Editing a minibinder against a bacterial inorganic triphosphatase

An isoleucine in a loop of a bacterial inorganic triphosphatase was the most distinctive residue of the site studied here, with side chains from all three helices of an 81-residue minibinder gathered around it. Every structure and outcome below was computed, and none was measured in an assay.

The target sequence was MAREIERKFLVTGEEWKKLADKQIHFAQGYLNDIQQPGSKSSVRIRIEGEQANINIKSLEIGLSRDEYEYPVDLDDAKKMLKTLCVGPVIEKIRYYVTFESHIWEIDVFLGDNEGLIVAEVELASEDEALQLPDWAAKEVTEIPRYYNISLSQRPYCNWSDDEKDN

The starting binder was RKTYSKKELKWYYDALRNYFKDPSSLKPGEITGRDLFFLVQYLDDHEDDEDDDEDETEEERKERKELHRLAMRIFVRLVDR

The two are predicted to dock like this:
Amino acid sequence: MAREIERKFLVTGEEWKKLADKQIHFAQGYLNDIQQPGSKSSVRIRIEGEQANINIKSLEIGLSRDEYEYPVDLDDAKKMLKTLCVGPVIEKIRYYVTFESHIWEIDVFLGDNEGLIVAEVELASEDEALQLPDWAAKEVTEIPRYYNISLSQRPYCNWSDDEKDN
Amino acid sequence: RKTYSKKELKWYYDALRNYFKDPSSLKPGEITGRDLFFLVQYLDDHEDDEDDDEDETEEERKERKELHRLAMRIFVRLVDR
């Protein structure tokens, strides 16, 4: 099974914004509590710019098809995000920056996660050489609180000063 | 679920390492996204191994760090994306 590898970094400065090729507004939330004992799937609504989808993903390792995704009417998705989510909705603006043949996705979080800026880059393998741009700061790839499921349960505004200083 | 024994961590390490070699080595539900959420949280909380266990060998330390990396790869795929 081919698996994407991603690395995640904190971001310093604002000079990277001038390099962005495009930006897209994202909003997402879960329709179920994936930490409820016995849960076998997550159900997520996501708006990406002018498009929306419902994503159903297995929480169990080993299934040959572990993700199902379907388009959803944008107005319906907006209503679902307002009324049906368990936990806070995560909002962000994703900027796309190309550096040394890699596409970086820089997420500027909004709302309850305001102040958090995280860059991601997808690699073909763990051993792929990666040249870091000047604005890529501390790597946080292995720190769970920076990921959407953790933020949906405890947003950045509720982090301690130590967690924010990372 | 807030702590793990050395035996439990070794089990997870062997299980996840084998899973990346052969995905059929784990049955569906044998390790869940919830299990991984607790495991990665524990591993992150205990990243500084000098305070946690004076008896930890260099090999055990390498395995624990590799386990952290493997668990995060699966965690991100299952619960975040």

That isoleucine was the target's Ile61. The binder's second and third helices also covered a patch formed by the target's Pro144, Tyr147 and Ile149, while its C-terminus lay among charged residues. Each design was made from the best design so far and compared with it, and all edits refer to the binder.

The first design combined Leu26→Phe, Gly33→Lys, Phe37→Tyr and Ile74→Val, and was a far poorer predicted binder. Phe26, in a loop, leaned more fully on the target's Ile61, but the shorter Val74 in the third helix almost lost it. In the second helix, Tyr37 moved from the target's Gln35 to Ser150 and Gln153, and Lys33 came close to the target's Lys57. Repulsion between these lysines may have contributed, as may backbone hydrogen bonds lost elsewhere.

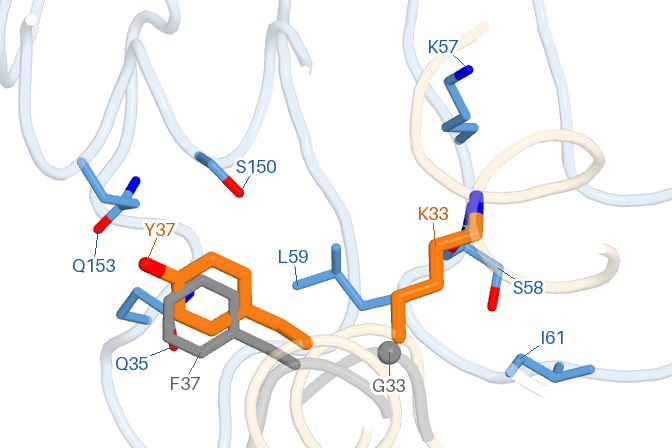
Phe37→Tyr and Gly33→Lys near the target's Gln35, Lys57, Leu59 and Ser150, with old side chains gray, new ones orange and target residues blue. In every panel, a dashed line is a polar contact in that particular model; only those that persist from model to model count as bonds in the text.

Val40→Leu, Arg77→Asp and Leu78→His together ranked far lower. The complex could not be modelled reliably, so the new contacts were unknown. Val40 had rested on the target's Pro144, Arg77 near Arg3, and Leu78 on Ile61. A polar histidine may have suited that last, hydrophobic partner badly, though no edit could be singled out.

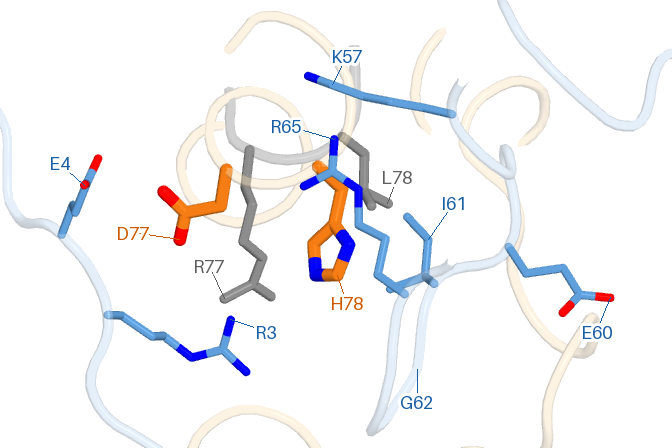
Leu78→His and Arg77→Asp with the target's Arg3, Lys57, Ile61 and Arg65.

For Tyr19→Trp, Arg34→Asn, Phe37→Tyr and Arg73→Lys, the predicted effect was negative. Trp19 in the first helix still met the target's Ile61, Lys73 kept the salt bridge to Glu126 but left Ile5, and Tyr37 traded Gln35 for Ser150. Asn34 lacked the arginine's hydrogen bond to the backbone of the target's Gln35, and the binder's Leu36 slipped off Ile61. The loss may have reflected this general loosening.

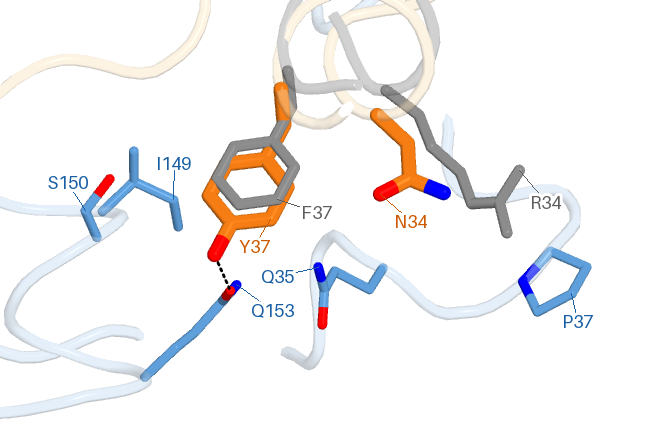
Phe37→Tyr and Arg34→Asn beside the target's Gln35, Pro37 and Ser150.

Val79→Leu alone gave a better predicted binder and was carried forward. Near the end of the third helix, leucine kept valine's backbone hydrogen bond to the target's Tyr30 and its contact with Ile149, though not with Ile34. The binder's Phe75 also reached the target's Pro144. Leucine generally suits helices better than β-branched residues do, and it perhaps helped seat this one on the hydrophobic patch.

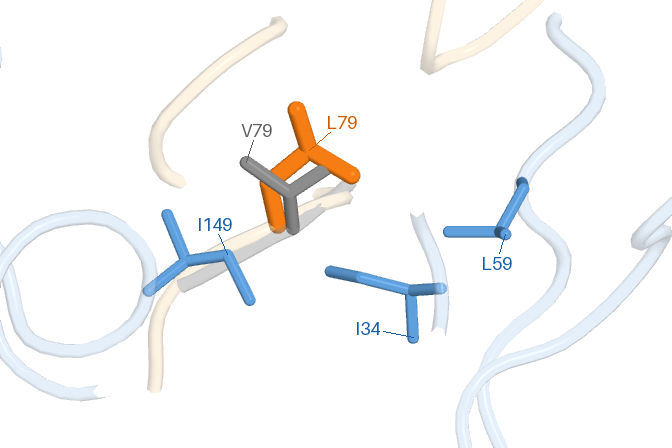
Val79→Leu among the target's Ile34, Leu59 and Ile149.

Asp14→Asn left the ranking essentially unchanged and was not kept. Neither residue made a lasting target contact from this position in the first helix. A salt bridge appeared elsewhere, between the binder's Arg81 and the target's Glu67, without evident benefit.

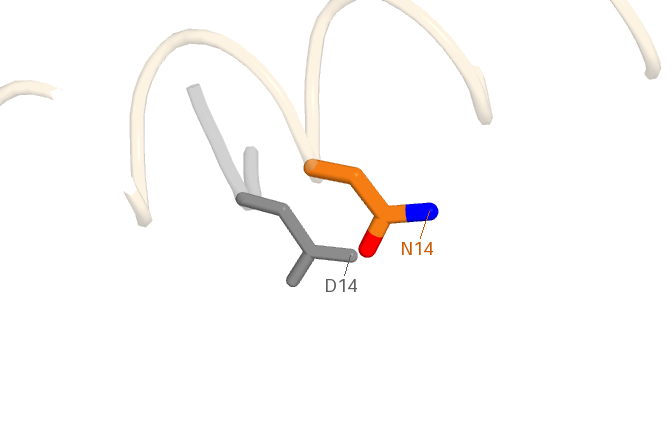
Asp14→Asn, with no target residue near enough to be drawn.

With Tyr19→Lys, Ile31→Asp, Gln41→Val and Leu79→Ile, the predicted effect was strongly negative. No dependable placement of the binder emerged. Gln41 had only grazed the target's Pro144 and Leu79 had met Ile149, while Tyr19 and the loop residue Ile31 had both covered Ile61. Putting charges around that nonpolar side chain was a plausible cause.

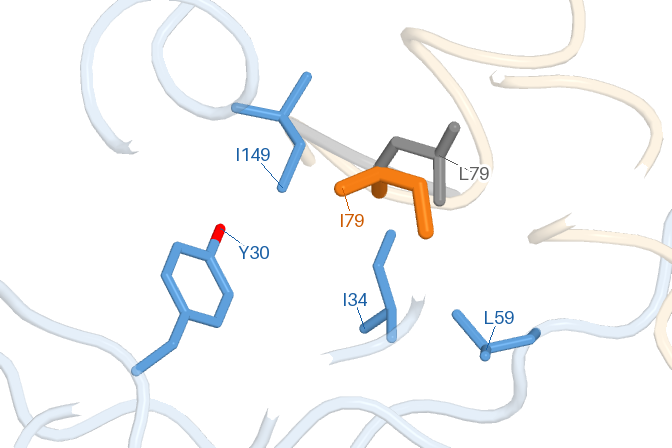
Leu79→Ile with the target's Tyr30, Ile34, Leu59 and Ile149.

The design carrying Asp44→Ser, Arg69→His and Leu78→Val ranked higher and became the best design so far. Ser44, in the second helix, stayed on the target's Pro144 but left Ile143. In the third helix, His69 replaced a salt bridge to the target's Glu126 with hydrogen bonds to both Glu126 and Glu142. Val78 shifted from the target's Ile61 to Leu59, while the binder's Leu26 settled against Ile61. Removing an acid near the target's Glu142 may also have helped, but the edits shared the credit.

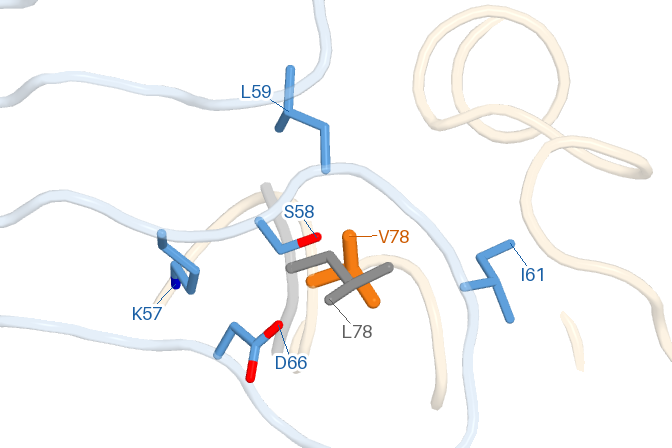
Leu78→Val beside the target's Lys57, Leu59 and Ile61.

Thr32→Trp, Arg77→Glu and Asp80→Phe produced a poorer predicted binder. Trp32 spread from its loop across the target's Lys40, Leu59 and Glu60, and Glu77 made a backbone hydrogen bond to Arg65. Phe80 touched the target's Ile149, but lost the aspartate's contact with Tyr147 and its hydrogen bonds to the backbone of Asn148 and Ile149. The binder's Arg34 also lost its hydrogen bond to the target's Gln35. The added contacts apparently did not repay these polar losses.

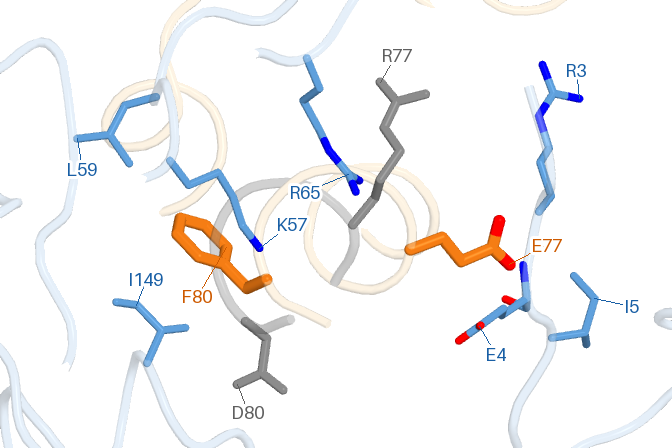
Asp80→Phe and Arg77→Glu with the target's Arg3, Lys57, Arg65 and Ile149.

The predicted effect of Ile74→Leu was neutral, and isoleucine was retained. Both isomers lay against the target's Ile61, suggesting that either shape supplied enough hydrophobic surface.

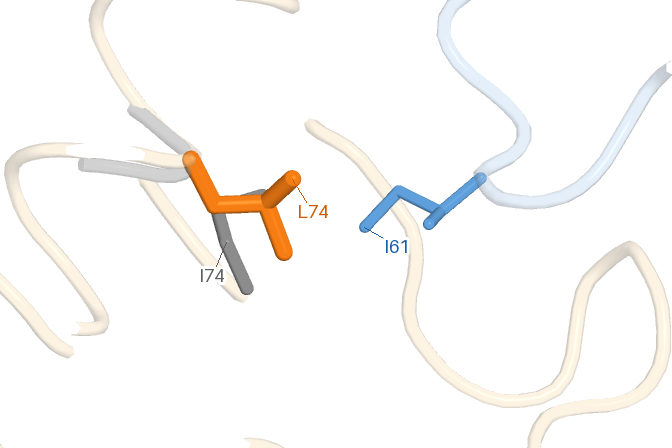
Ile74→Leu next to the target's Ile61.

A design with Ser44→Asp, Asp45→Glu, His69→Arg and Leu79→Ile ranked lower. The two reversions restored the contact of Asp44 with the target's Ile143 and the salt bridge from Arg69 to Glu126, at the cost of the hydrogen bond to Glu142. Residue 45 remained off the target, and Ile79 met the target's Ile149 as leucine had. The result was consistent with a preference for Ser44, His69 or Leu79, without distinguishing among them.

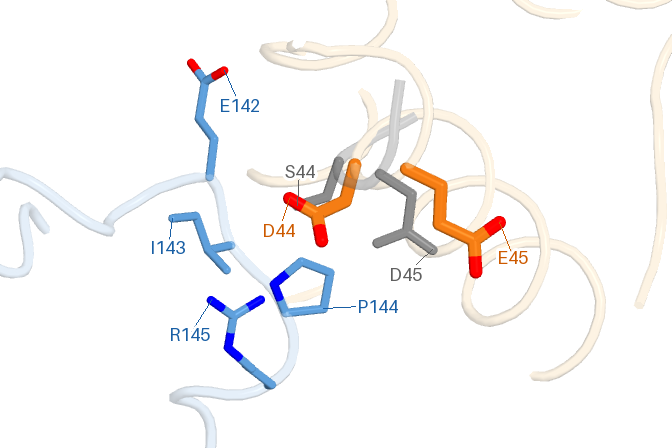
Ser44→Asp and Asp45→Glu near the target's Glu142, Ile143, Pro144 and Arg145.

Phe38→Gln made no appreciable difference to predicted binding and was set aside. From the second helix, phenylalanine had only brushed the target's Gln35, and glutamine found no stable partner, so there was probably little to lose.

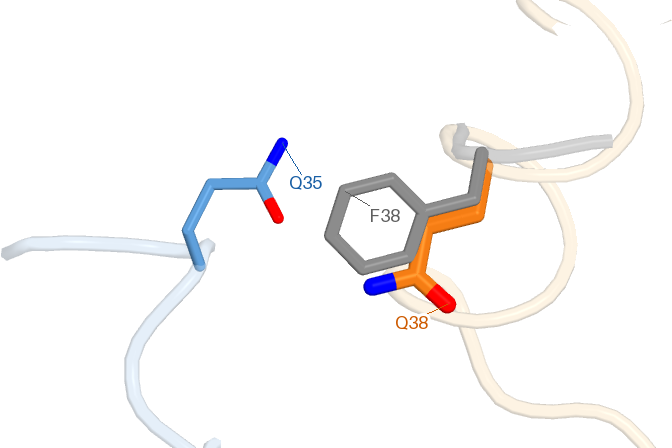
Phe38→Gln beside the target's Gln35.

Combining Tyr19→Glu, Gly33→Lys, Arg34→Leu and Arg81→Asn had a negative predicted effect. The terminal Asn81 formed hydrogen bonds with the target's Gln28, Tyr30, Ser42, Arg44 and Asn55, and Lys33 bonded to the target backbone at Gln36, Pro37 and Ser39. However, Glu19 no longer covered the target's Ile61, and both Leu34 and the binder's Phe37 drew away from Gln35. These losses may have outweighed the new polar contacts, which must pay for displacing water.

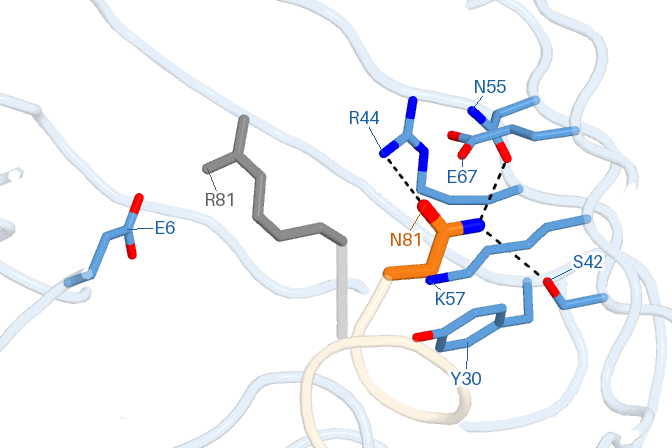
Arg81→Asn among the target's Tyr30, Ser42, Arg44, Asn55 and Lys57.

On its own, Phe37→Tyr ranked about level and was not adopted. The ring stayed on the target's Gln35 but left Ser150, while the binder's Gln41 gained contact with the target's Pro144. The added hydroxyl appeared to find no useful partner.

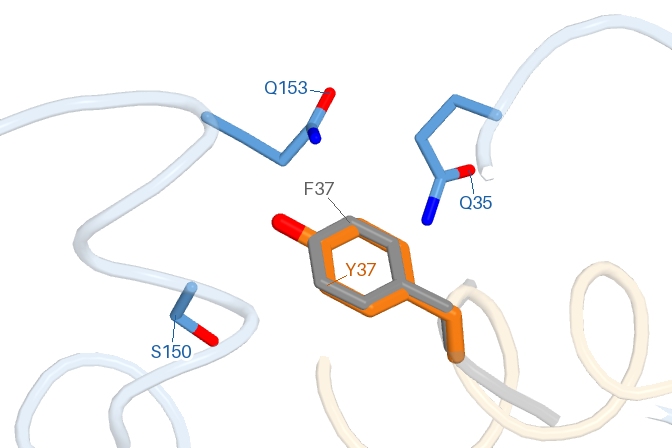
Phe37→Tyr with the target's Gln35, Ser150 and Gln153.

Pro23→Leu, Ser24→Ala and Phe38→Ser yielded a much poorer predicted binder. Its position on the target was uncertain, and the old contacts did not explain the drop, since they were marginal or absent. Pro23 and Ser24 may instead have shaped the binder loop facing the target's Ile61.

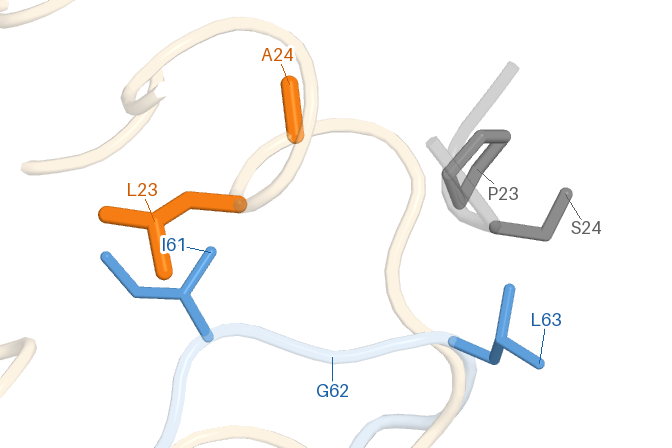
Pro23→Leu and Ser24→Ala, laid onto the earlier design's pose, near the target's Ile61, Gly62 and Leu63.

Arg77→His neither raised nor lowered the ranking appreciably, and arginine stayed. Histidine lay against the target's Arg65, which arginine had only skimmed, while the binder's Leu26 lost contact with the target's Ile61. The two changes may have offset each other.

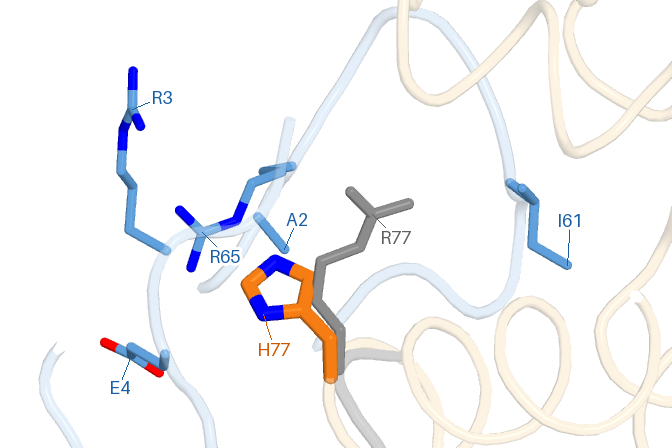
Arg77→His near the target's Arg3, Glu4, Ile61 and Arg65.

Arg17→Lys, Phe37→Tyr, Phe38→Gln and Val40→Pro together made a better predicted binder, and all were kept. Residue 17, in the first helix, remained off the target, and Pro40 met the target's Pro144 as valine had. Tyr37 now nestled among the target's Ile34, Gln35, Ile149, Ser150 and Gln153. Gln38 hydrogen-bonded to the target's Gln35 and the binder's Gln41 to Ser150, although the binder's Ile31 left Ile61 and Arg73 lost its salt bridge. Because Tyr37 and Gln38 had each been neutral alone, the gain seemed to depend on context. Proline may have reshaped the second helix to present them better, but it was never tested alone.

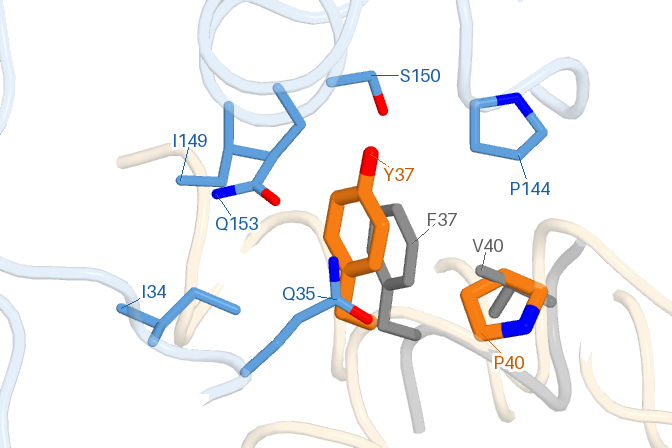
Phe37→Tyr and Val40→Pro with the target's Ile34, Gln35, Pro144, Ile149, Ser150 and Gln153.

This design was the best overall, ranking far higher than the start with a confidently predicted interface. It carried Arg17→Lys, Phe37→Tyr, Phe38→Gln, Val40→Pro, Asp44→Ser, Arg69→His, Leu78→Val and Val79→Leu.

Its sequence was RKTYSKKELKWYYDALKNYFKDPSSLKPGEITGRDLYQLPQYLSDHEDDEDDDEDETEEERKERKELHHLAMRIFVRVLDR

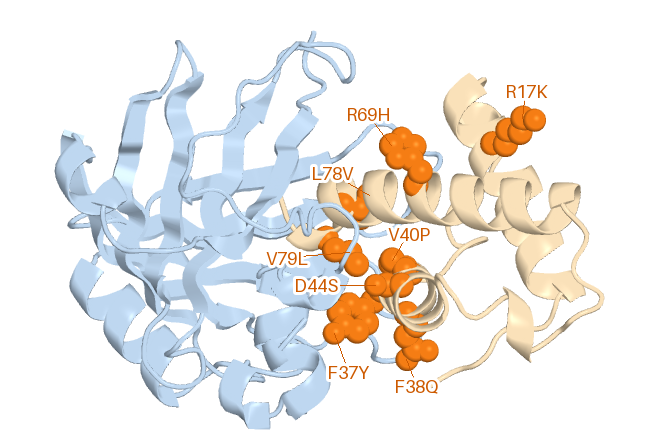
The whole final complex, with the target pale blue, the binder pale orange and side chains that differ from the start as orange spheres.

The predictions favored covering two hydrophobic regions of the target. Its Ile61 was best served by nonpolar or aromatic side chains at binder positions 19, 26, 36, 74 and 78. The target's Pro144, Tyr147 and Ile149 were covered by the binder's Pro40, Met72, Phe75, Val76 and Leu79, the last being the only edit shown to help by itself. Around these regions, the predictions favored an aromatic ring at binder position 37, neutral hydrogen-bonding residues at 38, 41 and 69, and a small residue at 44. The best design also kept the binder's Arg34 against the target's Gln35, Asp80 bonded to the target backbone, and Arg81 paired with the target's Glu6 and Glu122. On the evidence of combined edits only, the changes to avoid were charged or polar replacements around the target's Ile61, lysine at binder position 33, loss of Arg34 or Asp80, and disturbance of the binder loop at Pro23 and Ser24.